# Editing a minibinder against an ADF-H domain-containing protein

The target is an ADF-H domain-containing protein from Dikarya.

Target sequence: MSGLDAPEVAAAYDAVRSDKDETNWLLISYASAVGNKLSLTKTGTGGLSELVKELDDGQVQYGYVRVEYANDKESTRVKFVLVVWIGESTKVMRKARVSIESGDVKRQLAHHSIAVTTGDRGELDERDIVTRLRKAGGADYNGGRG

Starting binder: DYADEAKYNKEQFDHLIRMMIKLQIQALAKAKRRAKEQGWSEEEYQRRVKKLNDDFEENMAIMKAMKKRQLQ

Computed backbone of the complex, before any changes:
Amino acid sequence: MSGLDAPEVAAAYDAVRSDKDETNWLLISYASAVGNKLSLTKTGTGGLSELVKELDDGQVQYGYVRVEYANDKESTRVKFVLVVWIGESTKVMRKARVSIESGDVKRQLAHHSIAVTTGDRGELDERDIVTRLRKAGGADYNGGRG
Amino acid sequence: DYADEAKYNKEQFDHLIRMMIKLQIQALAKAKRRAKEQGWSEEEYQRRVKKLNDDFEENMAIMKAMKKRQLQ
């Protein structure tokens, strides 16, 4: 397997999903420049903005983050976002393989409302992500999703 | 050794090769745009284009060799 079946990956995934754990993001990175083995490299409690600080322009990385936002004046929603990070300096062969290898990550981290593929930190602004999450809720109602 | 090498079928290799070409075209277009926006000298622009093309040819050779090994 590509390393996604390691116990620490499952444990981090469960932690991010838990209402009782302060861990709210995890980062999975390739173990080497040439293989396809993935490993858990970091977790944190500082949300999407903290995760974004850990992204490397030279790598493909996979982030999974808990996002909370107001549904209306009296309720909040909790949603989970998969970030498929393709750093702009990443080798072209690694970039090309994302279209196949991200599927394994999506299946392992299956509970997410959207997957955002980007190499631009500006596309990971929390307000923009919340807007996408609101649209995905409408799109999920109609069956369309990314 | 190739033991830890990712395994792909023929359709996946063909897809990967098409994606690599698409990404190279996009990278070259981006370099041209960035050269104008950031005022790169012609020497700086040509150096970056050469690096992009050299890296691409190396990676494509690796991908095609992998395809040949796995689809024998």

All structures and binding effects here are computed, not measured in a laboratory.

## Round 1: p.Trp40Met, p.Asp55Ser, p.Phe56Met, p.Ile62Val

In the binder's second helix, Ile62 rests on target Met93 and Asp55 grazes target Lys91. Phe56 and loop residue Trp40 make no lasting contact. What does replacing all four do?

It is predicted to boost binding, and the variant becomes the current lead. Val62 still meets Met93, Met56 brushes target Val92, and the other two sit free. These contacts don't explain the gain.

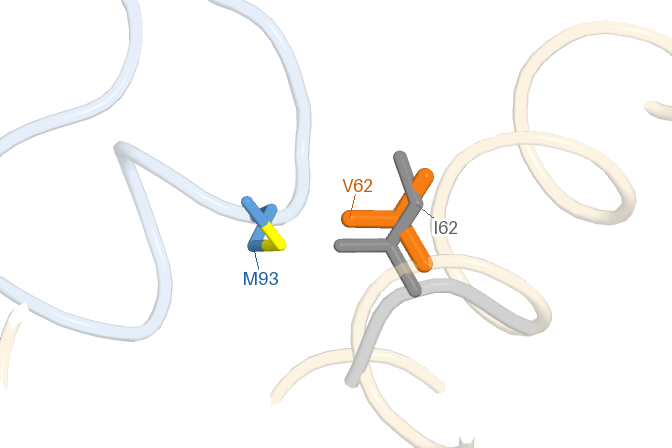
Binder edit p.Ile62Val beside target Met93, with the old side chain gray, the new orange and the target blue. Dashes in these pictures mark polar contacts in a single prediction; some don't hold up in repeat predictions, and the text doesn't count them.

## Round 2: p.His15Thr, p.Leu16Glu, p.Met20Phe, p.Val62Phe

In the binder's first helix, His15 hydrogen-bonds to target Ser99, Leu16 covers target Ala96, Arg97 and Ile100, and Met20 meets target Val92 and Met93. Can they change along with Val62, another partner of Met93?

The predicted loss is large, and no reliable pose emerges. Charge in a largely nonpolar patch may contribute, but no edit is isolated.

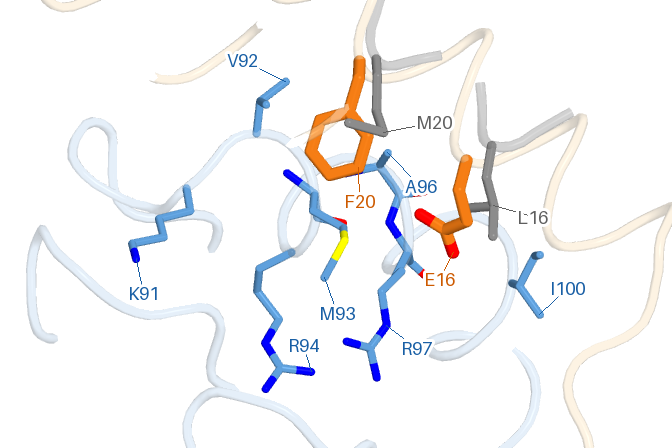
Edits p.Leu16Glu and p.Met20Phe, overlaid on the earlier pose near target Met93 and Ile100.

## Round 3: p.Tyr8Trp, p.Met20Phe, p.Met56Gln, p.Asn59Gln

Binder loop residue Tyr8 hydrogen-bonds to target Arg97 and Glu101, and Asn59 to target Met93's backbone. Met20 and Met56 adjoin target Val92. How do their replacements fare?

They score far below the current lead. Trp8 only skims its neighbours, while Gln59 adds a bond to Val92's backbone. Losing tyrosine's hydroxyl or enlarging position 20 could be responsible.

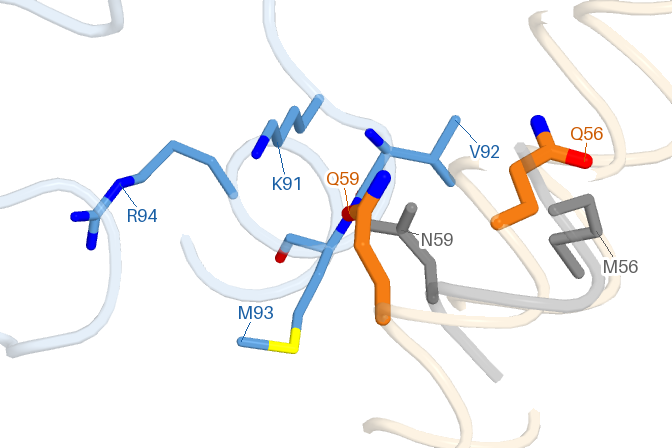
Edits p.Asn59Gln and p.Met56Gln near target Lys91 through Arg94.

## Round 4: p.Leu16Glu

What if only Leu16, lying against target Ala96, Arg97 and Ile100, becomes glutamate?

The variant is far less likely to bind, by the model, and cannot be placed with confidence. Burying a carboxylate probably costs more than nearby Arg97 can repay.

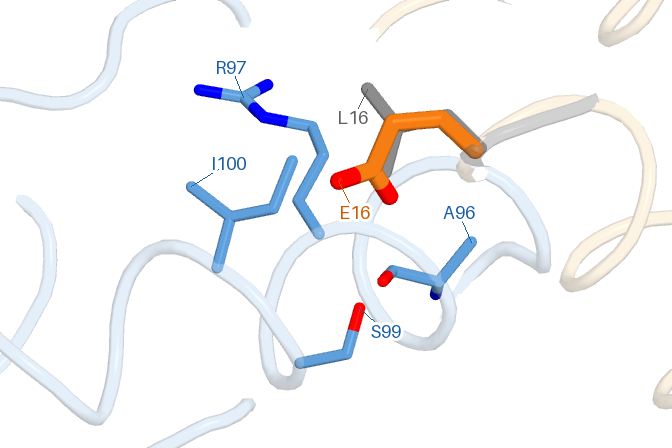
Edit p.Leu16Glu, overlaid on the earlier pose near target Ala96, Arg97 and Ile100.

## Round 5: p.Ala31Leu, p.Arg48Lys, p.Asn59Gln, p.Met63Phe

Second-helix residues Asn59 and Met63 both touch target Met93, while helical Ala31 and Arg48 lack steady partners. Do these edits matter?

The score hardly moves. Phe63 keeps the Met93 contact and Gln59 reaches target Lys91; opposing effects could be cancelling.

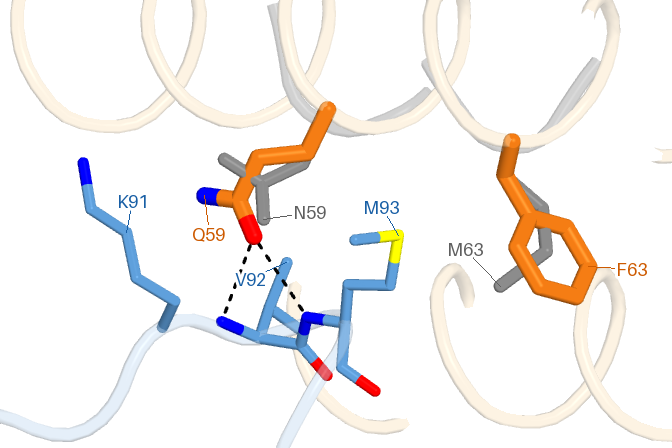
Edits p.Asn59Gln and p.Met63Phe near target Lys91 through Met93.

## Round 6: p.Asn59Gln

Asn59 touches target Val92 and bonds to Met93's backbone. What does lengthening this amide alone do?

It brings a predicted gain and is carried forward. The extra methylene seems to supply useful reach: Gln59 touches target Lys91 and bonds to the backbones of both Val92 and Met93. Its companion edits likely masked this benefit in rounds 3 and 5.

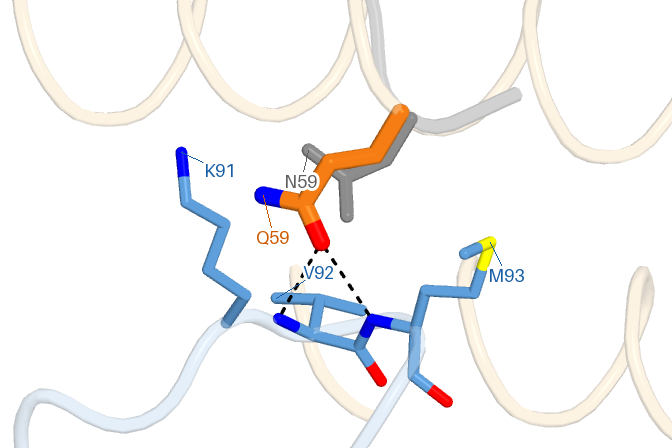
Edit p.Asn59Gln beside target Lys91, Val92 and Met93.

## Round 7: p.Met66Arg

Met66, in the second helix, has no steady target contact. How does arginine fare there?

It is predicted to diminish binding. Arg66 lies near target Arg97, so the positive charges probably repel.

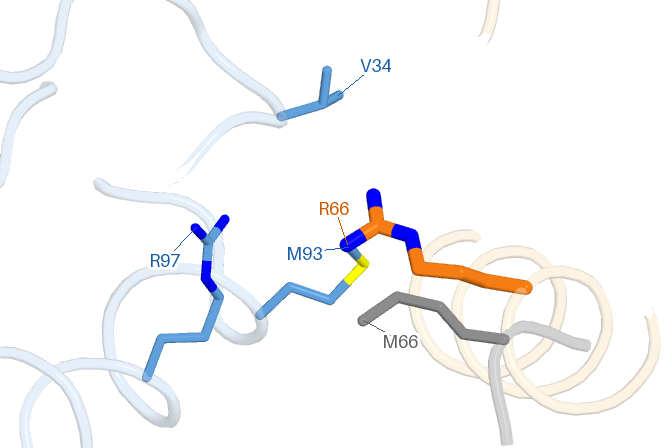
Edit p.Met66Arg near target Val34, Met93 and Arg97.

## Round 8: p.Ala6Ser, p.Leu16Ile, p.Leu23Ile, p.Arg34Ile

Loop residue Ala6 touches target Asn36. In the first helix, Leu16 and Leu23 flank target Ala96, and Arg34 grazes target Glu88. What follows from these swaps?

Predicted binding is about unchanged. Both isoleucines keep the leucines' partners, suggesting tolerance for similar hydrophobic shapes. Ser6 gains a hydrogen bond to Asn36, while binder Tyr8 loses its bond to target Arg97.

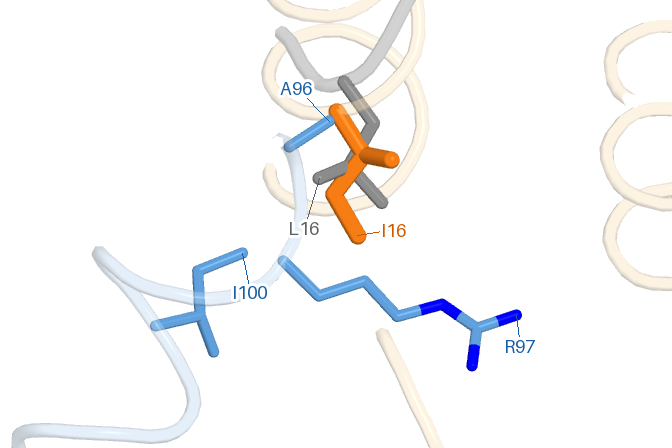
Edit p.Leu16Ile against target Ala96, Arg97 and Ile100.

## Round 9: p.Ala6Leu, p.Tyr8Phe, p.Leu16Ile, p.Leu23Tyr

Ala6 and Leu16 change again, alongside hydrogen-bonding Tyr8 and Leu23, which covers target Val92, Lys95 and Ala96. How does this combination compare?

It scores roughly level with the current lead. Phe8 loses the hydrogen bonds, but Leu6 spreads across target Val34, Gly35, Asn36 and Arg97, perhaps compensating. Tyr23 keeps leucine's partners.

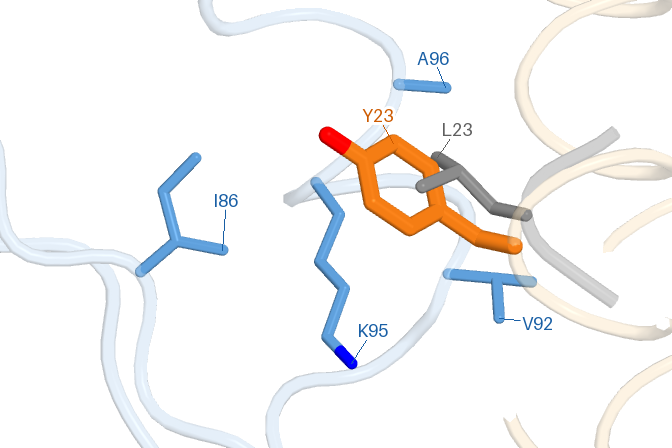
Edit p.Leu23Tyr near target Val92, Lys95 and Ala96.

## Round 10: p.Asp1Ser, p.Ala6Pro, p.Asp14Glu, p.Ile17Gly

Among these residues of the opening loop and first helix, only Ala6 steadily touches the target, at Asn36. Does changing them register?

The variant is superior by the score and becomes the current lead. Pro6 also reaches target Arg97, Met66 replaces Val62 against target Met93, and Gln59 loses its bond to target Val92. Proline may stiffen the loop, though no single edit can be credited.

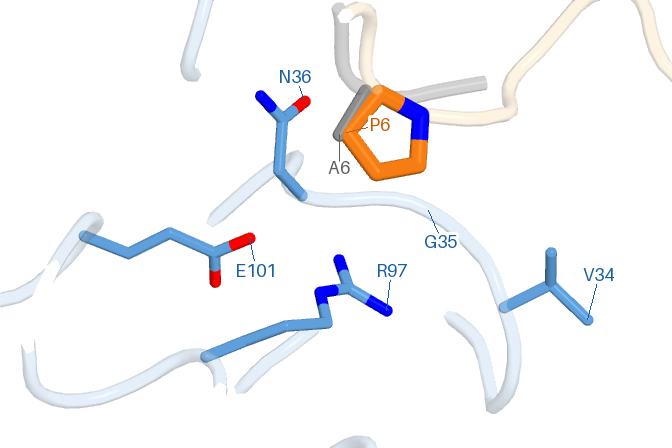
Edit p.Ala6Pro near target Asn36 and Arg97.

## Round 11: p.Tyr8Met, p.Leu16Tyr, p.Met63Arg, p.Met66Trp

Tyr8 and Leu16 share target Arg97 and Ile100, while both methionines rest on target Met93. What happens when both patches change?

The result is a predicted loss. Met8 disengages, Tyr16 loses target Ala96, and Arg63 scarcely reaches Met93. These changes apparently outweigh Trp66's packing against Met93 and Arg97.

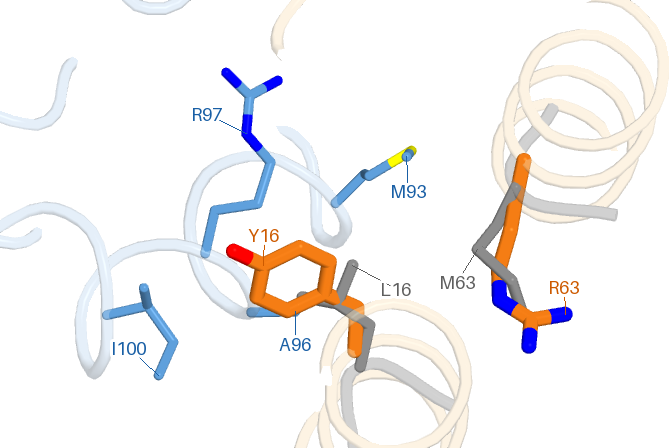
Edits p.Leu16Tyr and p.Met63Arg near target Met93, Ala96 and Ile100.

## Round 12: p.Gln59Glu

Gln59 lies against target Lys91 and Val92 and bonds to Met93's backbone. Does a negative charge matter here?

The score stays about the same, so glutamine remains. Glu59 keeps those contacts, suggesting that length and a hydrogen-bond acceptor matter more than charge.

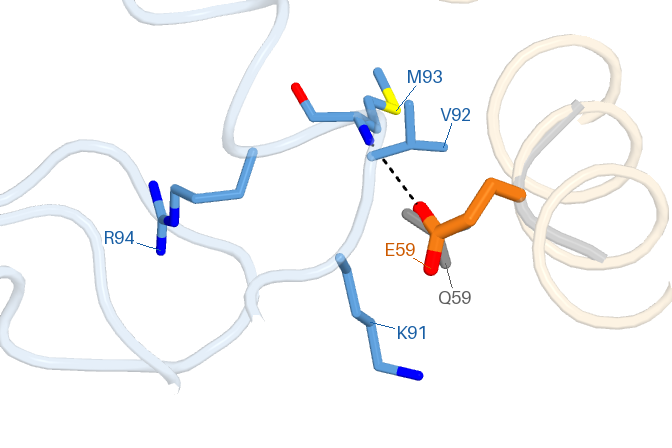
Edit p.Gln59Glu beside target Lys91 through Arg94.

## Round 13: p.Pro6Glu, p.Tyr8Phe, p.Leu23His, p.Lys30Gln

Pro6 and Tyr8 meet target Arg97, Leu23 covers target Ala96, and first-helix Lys30 forms a salt bridge with target Glu88. How do the substitutes do?

They are far inferior by the score. Glu6 and Phe8 leave Arg97, His23 leaves Ala96, and Gln30 trades the salt bridge for a hydrogen bond. Phe8 was tolerated in round 9, so the other edits or their combination probably matter.

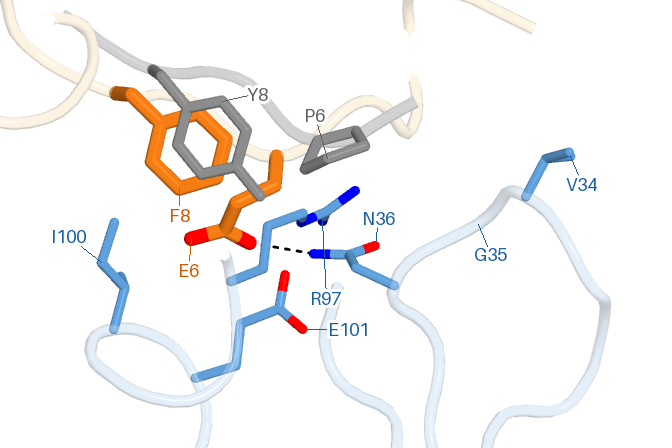
Edits p.Tyr8Phe and p.Pro6Glu near target Asn36, Arg97 and Glu101.

## Round 14: p.Gln59Val

What if Gln59, bonded to target Met93's backbone, becomes a small hydrophobic residue?

The predicted loss is large. Val59 touches target Val92 and Met93, but its side chain cannot hydrogen-bond, and binder Pro6, Met20 and Met66 all lose contacts. The longer polar side chain may help seat the whole binder.

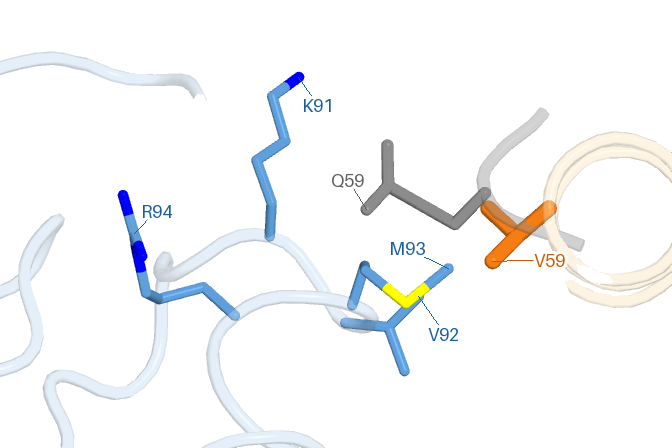
Edit p.Gln59Val beside target Lys91 through Arg94.

## Round 15: p.Pro6Trp, p.Gln12Tyr, p.Leu16Glu, p.Gln59Trp

Pro6 touches target Asn36, first-helix Gln12 and Leu16 touch target Ile100, and Gln59 holds the target backbone. What do three aromatics and a glutamate bring?

The variant scores far below the current lead and adopts a different pose. Trp6 sits free, Glu16 bonds to target Ser99, and Trp59 lacks the backbone bond. Round 4 suggests Glu16 alone could account for the drop.

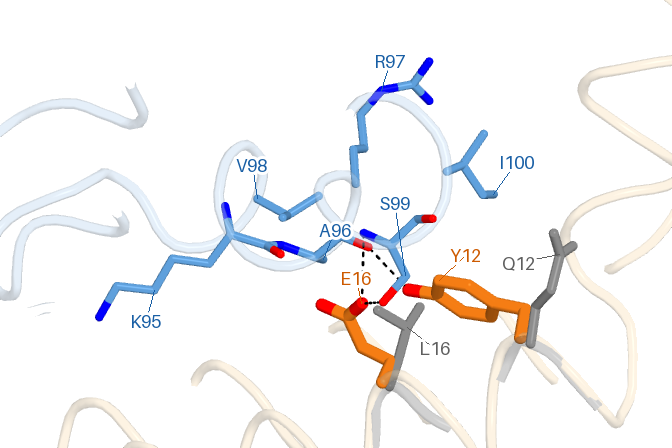
Edits p.Leu16Glu and p.Gln12Tyr near target Ala96, Ser99 and Ile100, with the old binder overlaid on the new pose.

## Round 16: p.Met19Val, p.Lys30Arg, p.Arg34Gln, p.Gln59Asn

First-helix Met19 rests on target Ala96, Lys30 and Arg34 now both form salt bridges with target Glu88, and Gln59 bonds to target Met93. What do these replacements do?

They are predicted to diminish binding sharply. Val19 still meets Ala96, but the salt bridges and the backbone bond disappear, a plausible joint cause.

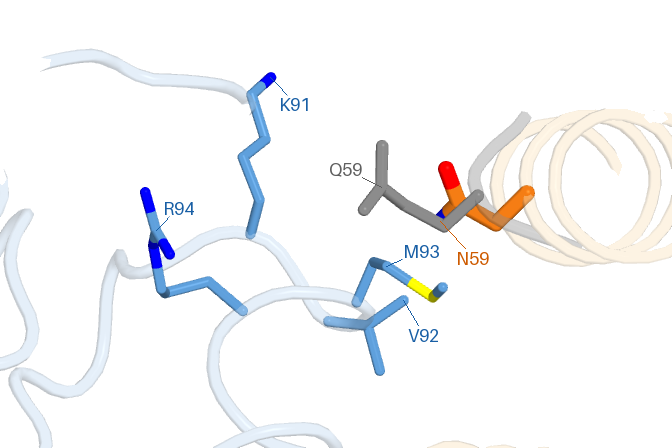
Edit p.Gln59Asn beside target Lys91 through Arg94.

## What the predictions favor

The best design comes from round 10 and also carries the edits of rounds 1 and 6. It scores far above the start, with a confidently predicted interface.

Final binder: SYADEPKYNKEQFEHLGRMMIKLQIQALAKAKRRAKEQGMSEEEYQRRVKKLNDSMEEQMAVMKAMKKRQLQ

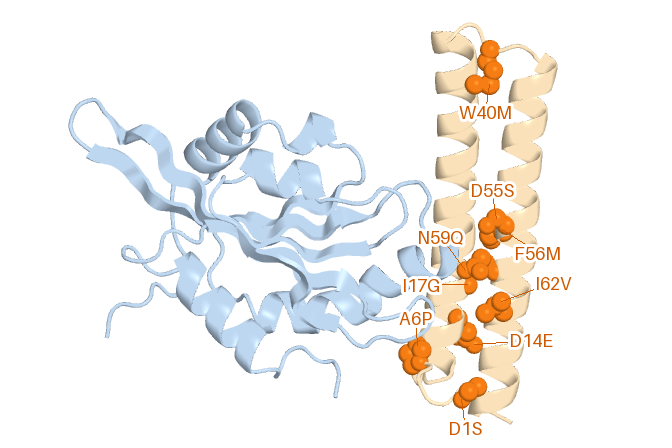
The final complex, with the target pale blue, the binder pale orange and changed side chains as orange spheres.

The predictions favor hydrophobic cover for target Val92, Met93, Ala96 and Ile100, supplied by binder Leu16, Met19, Met20, Leu23, Met63 and Met66. At binder position 59, they favor glutamine or glutamate, long enough to reach target Lys91 while bonding to Met93's backbone.

Around this core, the best design places Pro6 against target Asn36 and Arg97, bonds Tyr8 to target Arg97 and Glu101 and His15 to target Ser99, and pairs Lys30 and Arg34 with target Glu88. Support for these positions comes only from grouped edits.

The clearest things to avoid in the binder, by the model, are glutamate at 16, valine at 59 and arginine at 66.